A nanobody against a bacterial cyclic nucleotide-binding protein

An arginine stands on a helix at this binding site, its positive charge set among acidic residues and a patch of valines and leucine. The target is a cyclic nucleotide-binding domain-containing protein from the bacterial candidate phyla. All structures and outcomes here are computed predictions, not experimental measurements.

Target: MLRRRINNKNKMIQILKNIPFFSTLSDQDLQVIAEKVTMEYYPASYTLFNEGDPGDIMYIIKTGSAEVVRNNAIVATLGAGDFFGEMALVSDEPRNATLKITAEMEVLTLKKEDFRHLLETNANIASMVSYEVVKRVNEND

Starting nanobody, numbered sequentially: DVQLVESGGGLVQPGGSLRLSCAASESITREISWAWYRQGPGEQRELVAVIILGGATNYADSVKGRFTISRDNAKNMVYLLMSNLRPEDTAVYYCNRLLGTPWGQGTQVTVSS

Here is the predicted structure of the unmutated complex.
């Protein structure tokens, strides 16, 4: 039996708040993002995307697991609470790894096209993104 | 591929100002993020400023308060206004989409007393 969804809004906000990319946003701004999030389901052995594919979706794993494959080597494993592809929301870089689902996955998705609209209409989200972009790009260099 | 032409660099005394320009061969409104980067002698390229669709901007700590990024969508241009320049700002400056390739030739900024 699925659990009751009495406080799904609060649970979604808490999930988003634990993602560093969104961690400084207010609950009100996180709710705006949450309204654009959809749930998707993928079976084990599914390849979600390949290295070199266009990237336009951010994923947050609710349940399940995946392997990150780069240059034909497993470089990481991901599970519940992990996220990937947040820079796809703000840049046009191709996927730098293949993501292979290893255990049946429920995943929250946020599309770049929906996020573009939020950036145009919500100054707080745009400001947060501008800050995180500078931080992440310079840390990885 | 997008062609990028940076201009406006030069030799300037400490405390001086320059305005860099970036002309892109494709519309800049299709991209969510545009940025200025710089690379000093023997250094890695660093991001110094970003402008996000919707107008939000942010800066590396080393230039915050002195540099201003802006864009003109109608002219298809991105700008970097640099003021109160210091010798450590000496670098080749590049514009690009955030994390984009390829790179332009850049424009040299030299701050020397």
């Amino acid at each position: 039996m699925l659990r009751r969804r009495i406080n799904n809004k609060n649970k979604m906000i808490q999930i988003l708040k634990n993602i560093p990319f969104f961690s400084t946003l207010s609950d009100q701004d996180l709710q705006v993002i949450a309204e654009k999030v959809t749930m998707e389901y993928y079976p084990a052995s599914y390849t979600l995307f390949n290295e070199g594919d266009p990237g336009d979706i951010m994923y947050i794993i609710k349940t399940g697991s995946a392997e990150v494959v780069r240059n034909n080597a497993i470089v990481a494993t991901l599970g519940a609470g992990d996220f990937f592809g947040e820079m796809a929301l703000v840049s046009d870089e191709p996927r730098n790894a293949t993501l292979k689902i290893t255990a049946e996955m429920e995943v929250l998705t946020l599309k770049k096209e929906d996020f573009r609209h939020l950036l145009e209409t919500n100054a707080n989200i745009a400001s947060m993104v501008s800050y995180e972009v500078v931080k992440r790009v310079n840390e990885n260099d | 591929d997008v062609q990028l032409v940076e201009s406006g660099g030069g030799l300037v005394q400490p405390g001086g100002s320059l305005r860099l320009s970036c002309a892109a061969s494709e519309s800049i409104t299709r991209e969510i993020s545009w940025a200025w980067y710089r690379q000093g002698p023997g250094e890695q390229r660093e991001l110094v400023a970003v402008i996000i669709l919707g107008g939000a901007t942010n800066y590396a700590d080393s230039v915050k308060g002195r540099f201003t990024i802006s864009r003109d969508n109608a002219k298809n241009m991105v700008y970097l206004l640099m003021s109160n320049l210091r010798p450590e700002d000496t670098a080749v400056y590049y514009c690009n989409r955030l994390l984009g390739t390829p790179w332009g030739q850049g424009t040299q900024v030299t701050v020397s007393s």

That arginine is target R116, contacted at the start by binder R30 and I32 in CDR1 and L53 in CDR2. Other CDR2 residues lie along target A126 to V134, while CDR3 leucines L98 and L99 cover the surface around target S91. Each mutant is made from the best design so far, the reference, and compared with it.

Following I32Y/I52L/L99F, the predicted complex is far less stable. These binder residues lay against target V90, L119, V129 and V137, among others. Reshaping all three CDRs may spoil a close aliphatic fit, but the mutant cannot be placed reliably, and no one mutation can be blamed.

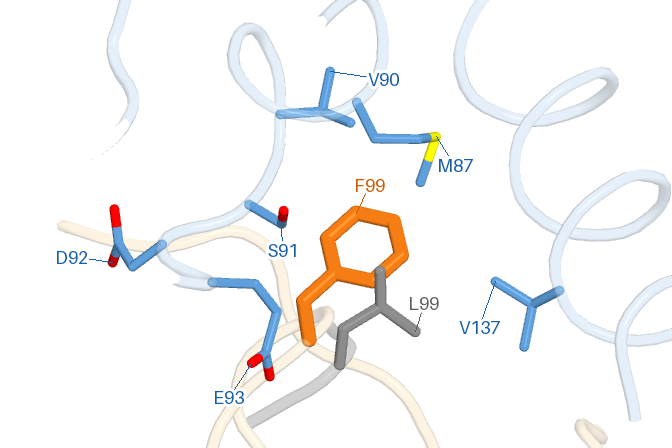
L99F overlaid on the reference pose, with the old side chain gray, the new orange, and target residues including S91, E93 and V137 blue. Throughout, dashed lines are the polar contacts of just the one model drawn; the text goes by what most predictions agree on, which may be fewer bonds.

G100H makes essentially no difference to predicted complex formation. The CDR3 glycine had no consistent partner, and histidine only grazes target D92, apparently too lightly to matter. The reference stands.

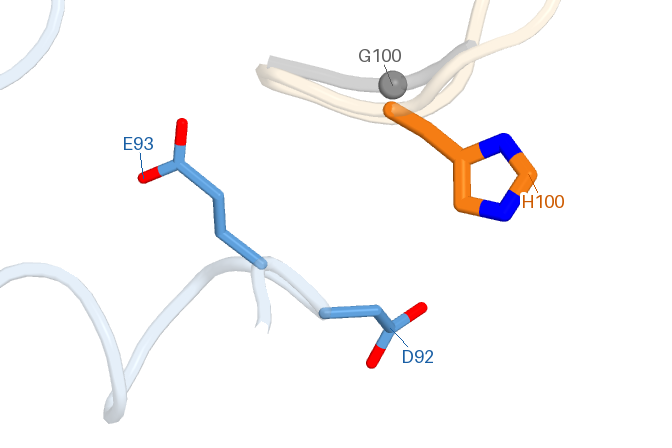
G100H beside target D92 and E93.

Mutant I32E/S33F/T57Y shows a large loss in predicted affinity. Binder I32 lay against target V90 and L119, S33 hydrogen-bonded to the V90 backbone, and T57 brushed S130. No dependable pose emerges; a charge beside nonpolar residues and the loss of serine's hydroxyl are both plausible costs.

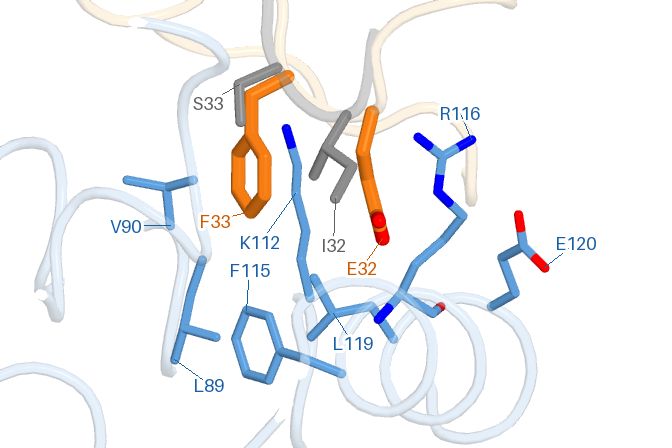
I32E/S33F near target V90, K112, R116 and L119.

For L99P, predicted affinity is severely compromised. The leucine rested against target S91, E93 and V137, and the mutant's placement is uncertain. Proline has less reach and constrains the backbone, either of which could unsettle CDR3.

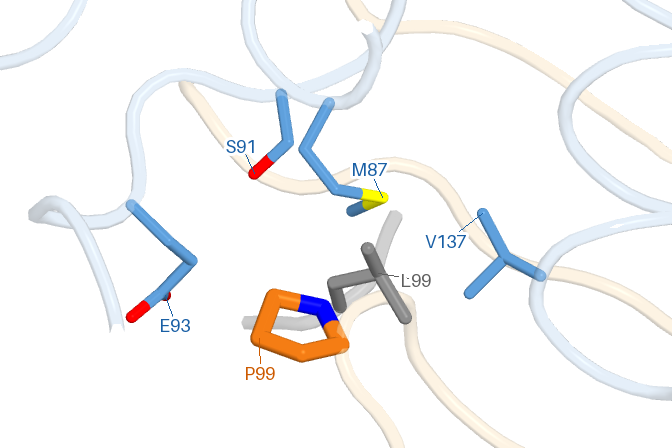
L99P with target M87, S91, E93 and V137.

Bearing R30F, the nanobody is predicted to bind far less strongly. It adopts a different pose, where the phenylalanine has no regular partner. Binder R30 had hydrogen-bonded to target R116 through its backbone, so that contact alone does not explain why the side chain matters.

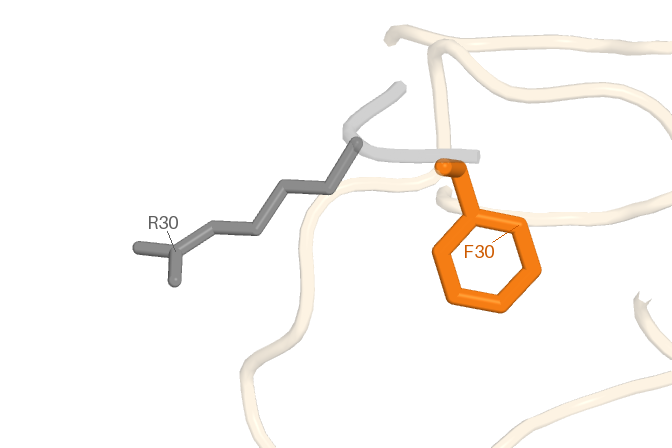
R30F, with the old binder superimposed on the new pose and no target residue near enough to draw.

Following T101K, the modelled complex is more stable, and this mutant becomes the reference. The CDR3 threonine made no lasting contact, whereas lysine just reaches target E93, suggesting a favorable attraction. Elsewhere, binder E31 trades an unfavorable neighbor, target D92, for contact with R116, and binder L53 gains target V90 and K112. The binder's R30 backbone bond and I32's contact with V90 are lost.

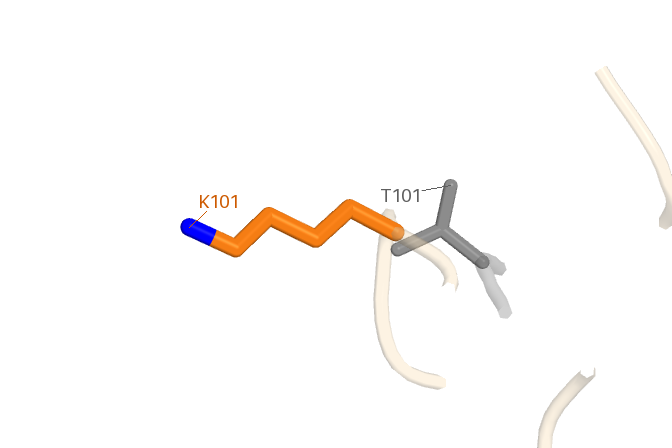
T101K, with no target residue within drawing range.

G54F brings a loss in predicted complex formation. This CDR2 position only skims target E120, with or without the ring, while binder I52 loses target L119 and binder L53 loses K112. In this background, the added bulk seems to disturb its neighbors without finding a seat.

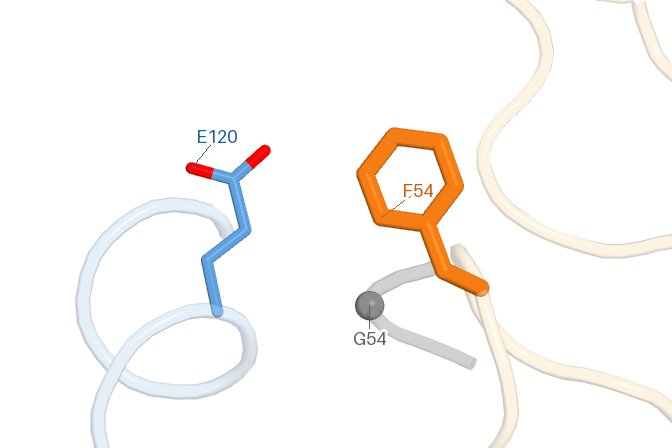
G54F near target E120, with the old binder superimposed on the new pose.

Mutant A56L/T57Y/L98P loses heavily in computed affinity. Binder A56 sat against target A126, T57 lightly met S130, and L98 nestled among V90, S91 and V133. Replacing that leucine with proline is a natural suspect, but there is no trustworthy pose and the mutations are not separated.

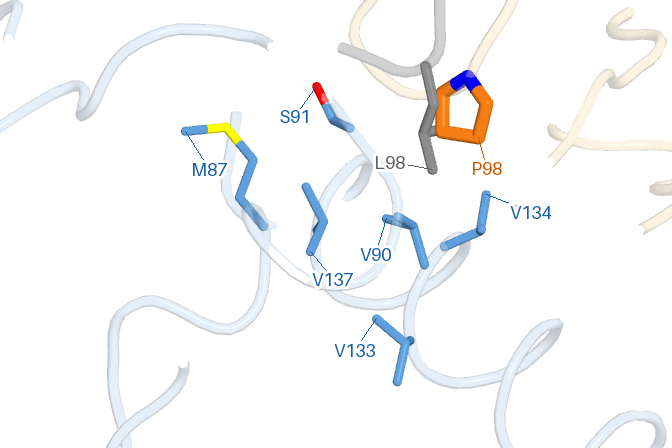
L98P among target V90, S91 and V133.

For I32T/N58F/K101T, expected affinity is badly compromised. Binder I32, which in this reference lies against target D92, gives way to a disengaged threonine, and position 101 loses its light touch on E93. In CDR2, F58 still meets target S130 and Y131 but cannot make asparagine's hydrogen bond to S130. The pose shifts, costing framework L47 its contacts with target V134 and N138.

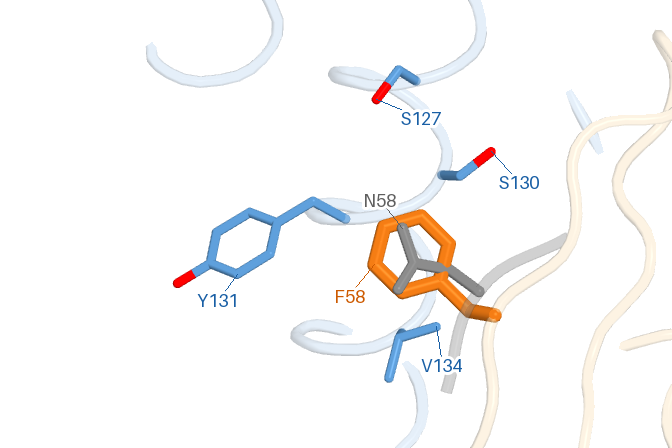
N58F beside target S127, S130, Y131 and V134.

Bearing I32F/T57N/L98F, the nanobody is expected to bind much less strongly. Positions 32 and 57 keep their partners, and F98 reaches target M87 and V137 while giving up S91. Meanwhile binder E31 loses target R116, and binder L53 loses L119. The larger rings may gain local contact at the expense of the overall fit.

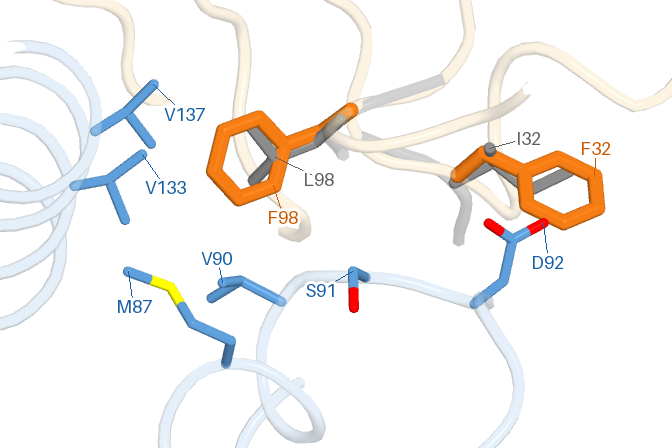
L98F and I32F with target M87, V90, D92, V133 and V137.

Following E31D/I32H/G100R, the predicted complex is more stable, and all three mutations join K101 in the reference. Binder D31 forms a salt bridge with target R116, and R100 lies along target E93 and pairs with its charge. H32 only brushes target D92. Charge complementarity is the likely benefit, though the credit cannot be divided.

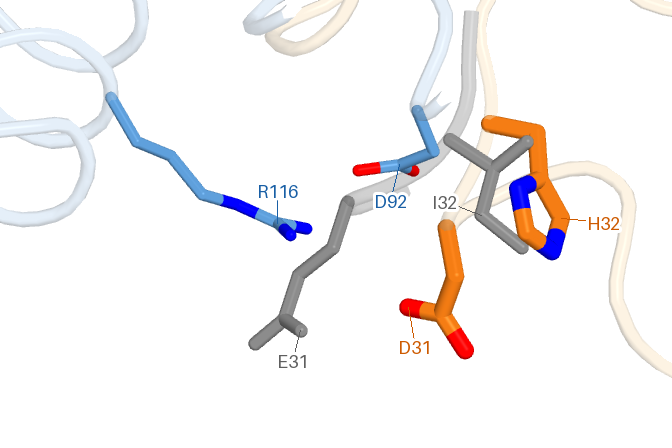
E31D/I32H near target D92 and R116.

I52Y/L53I/R100F causes a large loss in modelled complex formation. Binder I52 fitted against target L119, V129 and S130, L53 against V90, and R100 paired with E93. Tyrosine may crowd the nonpolar patch, and phenylalanine cannot keep the salt bridge, but no convincing pose is available to check.

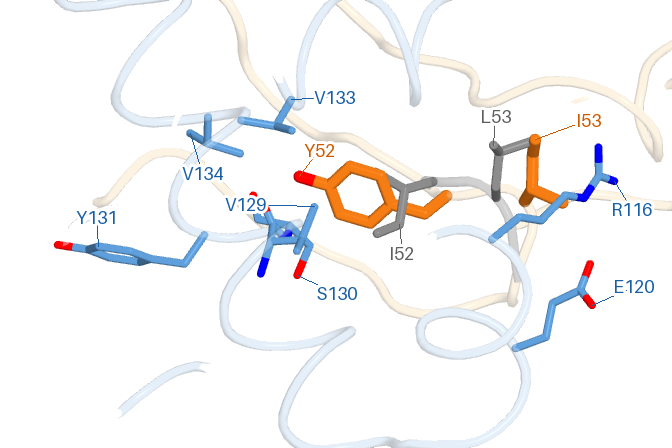
I52Y/L53I overlaid on the reference pose, near target R116, E120, V129 and S130.

Mutant D31E/G54F/K101T gains predicted affinity and becomes the reference. Binder E31 keeps the bridge to target R116, and K101 had already ceased to make consistent contact. F54 now lies against target R116, L119 and E120, while binder R30 gains a salt bridge to E120 and L99 reaches target N96. G54F alone was unfavorable earlier, so its value probably depends on whether the surrounding sequence lets the ring settle.

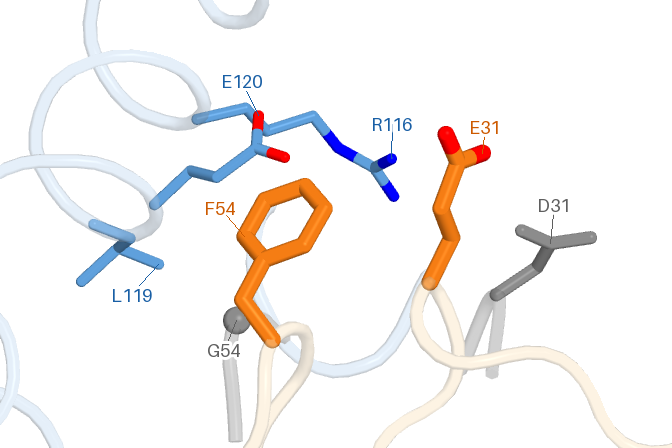
G54F and D31E with target R116, L119 and E120.

For N58F alone, predicted affinity is sharply compromised. The asparagine lay against target S130 and Y131 and hydrogen-bonded to the serine; the mutant has no well-defined placement. Both mutants containing F58 fare much worse, suggesting that this spot suits a compact polar group.

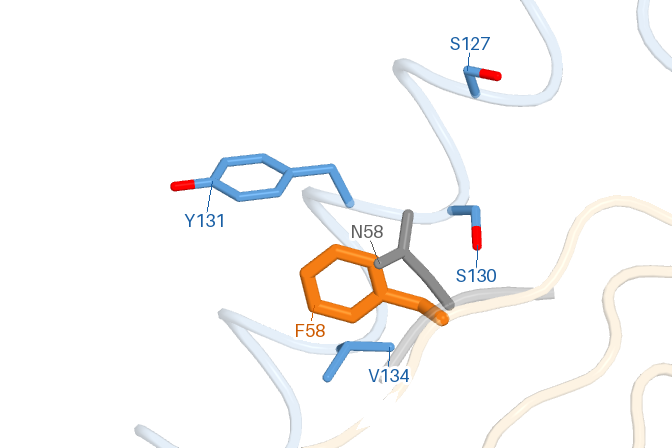
N58F with target S130 and Y131, flanked by S127 and V134.

Bearing F54R, the nanobody is predicted to bind far more weakly. The ring covered target R116, L119 and E120, and no reliable pose survives its replacement. Arginine could in principle pair with E120, but repulsion from R116 and a poorer match to L119 may outweigh that.

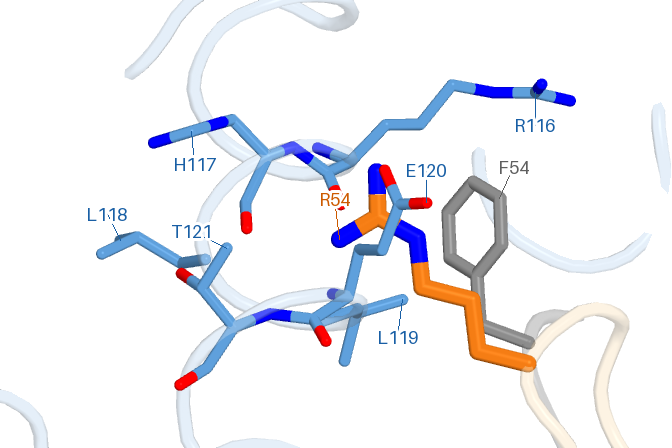
F54R overlaid on the reference pose, near target R116, L119 and E120.

The best design overall is therefore the one produced by D31E/G54F/K101T. With positions 31 and 101 restored, it differs from the start by I32H/G54F/G100R. Its predicted binding is far better than the starting nanobody's, and its interface is modelled with confidence.

Final nanobody: DVQLVESGGGLVQPGGSLRLSCAASESITREHSWAWYRQGPGEQRELVAVIILFGATNYADSVKGRFTISRDNAKNMVYLLMSNLRPEDTAVYYCNRLLRTPWGQGTQVTVSS

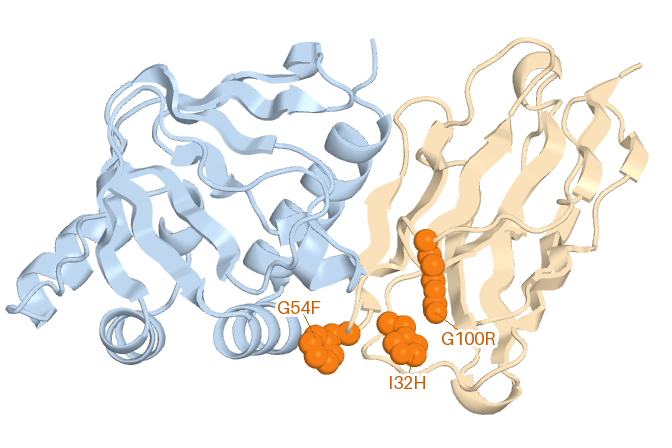
The final complex, with the target pale blue, the binder pale orange, and side chains changed from the start as orange spheres.

The predictions favor a binder with an aliphatic center. Binder I52, L53 and L98 cover target V90, L119, V129 and V133, L99 meets M87, and L47 and V50 continue along the target valines. Small polar side chains supply hydrogen bonds, from binder S33 to the target V90 backbone and from N58 to S130. Phenylalanine suits position 54 when it can lie against target R116 and L119.

Around that center, they favor opposite charges: binder E31 with target R116, R30 with E120, R97 with D92, and R100 with E93. The clearest things to avoid are proline at 99, phenylalanine at 30 or 58, and arginine at 54. Aromatic replacements at 52, 98 and 99 also look unfavorable, though they are tried only alongside other mutations.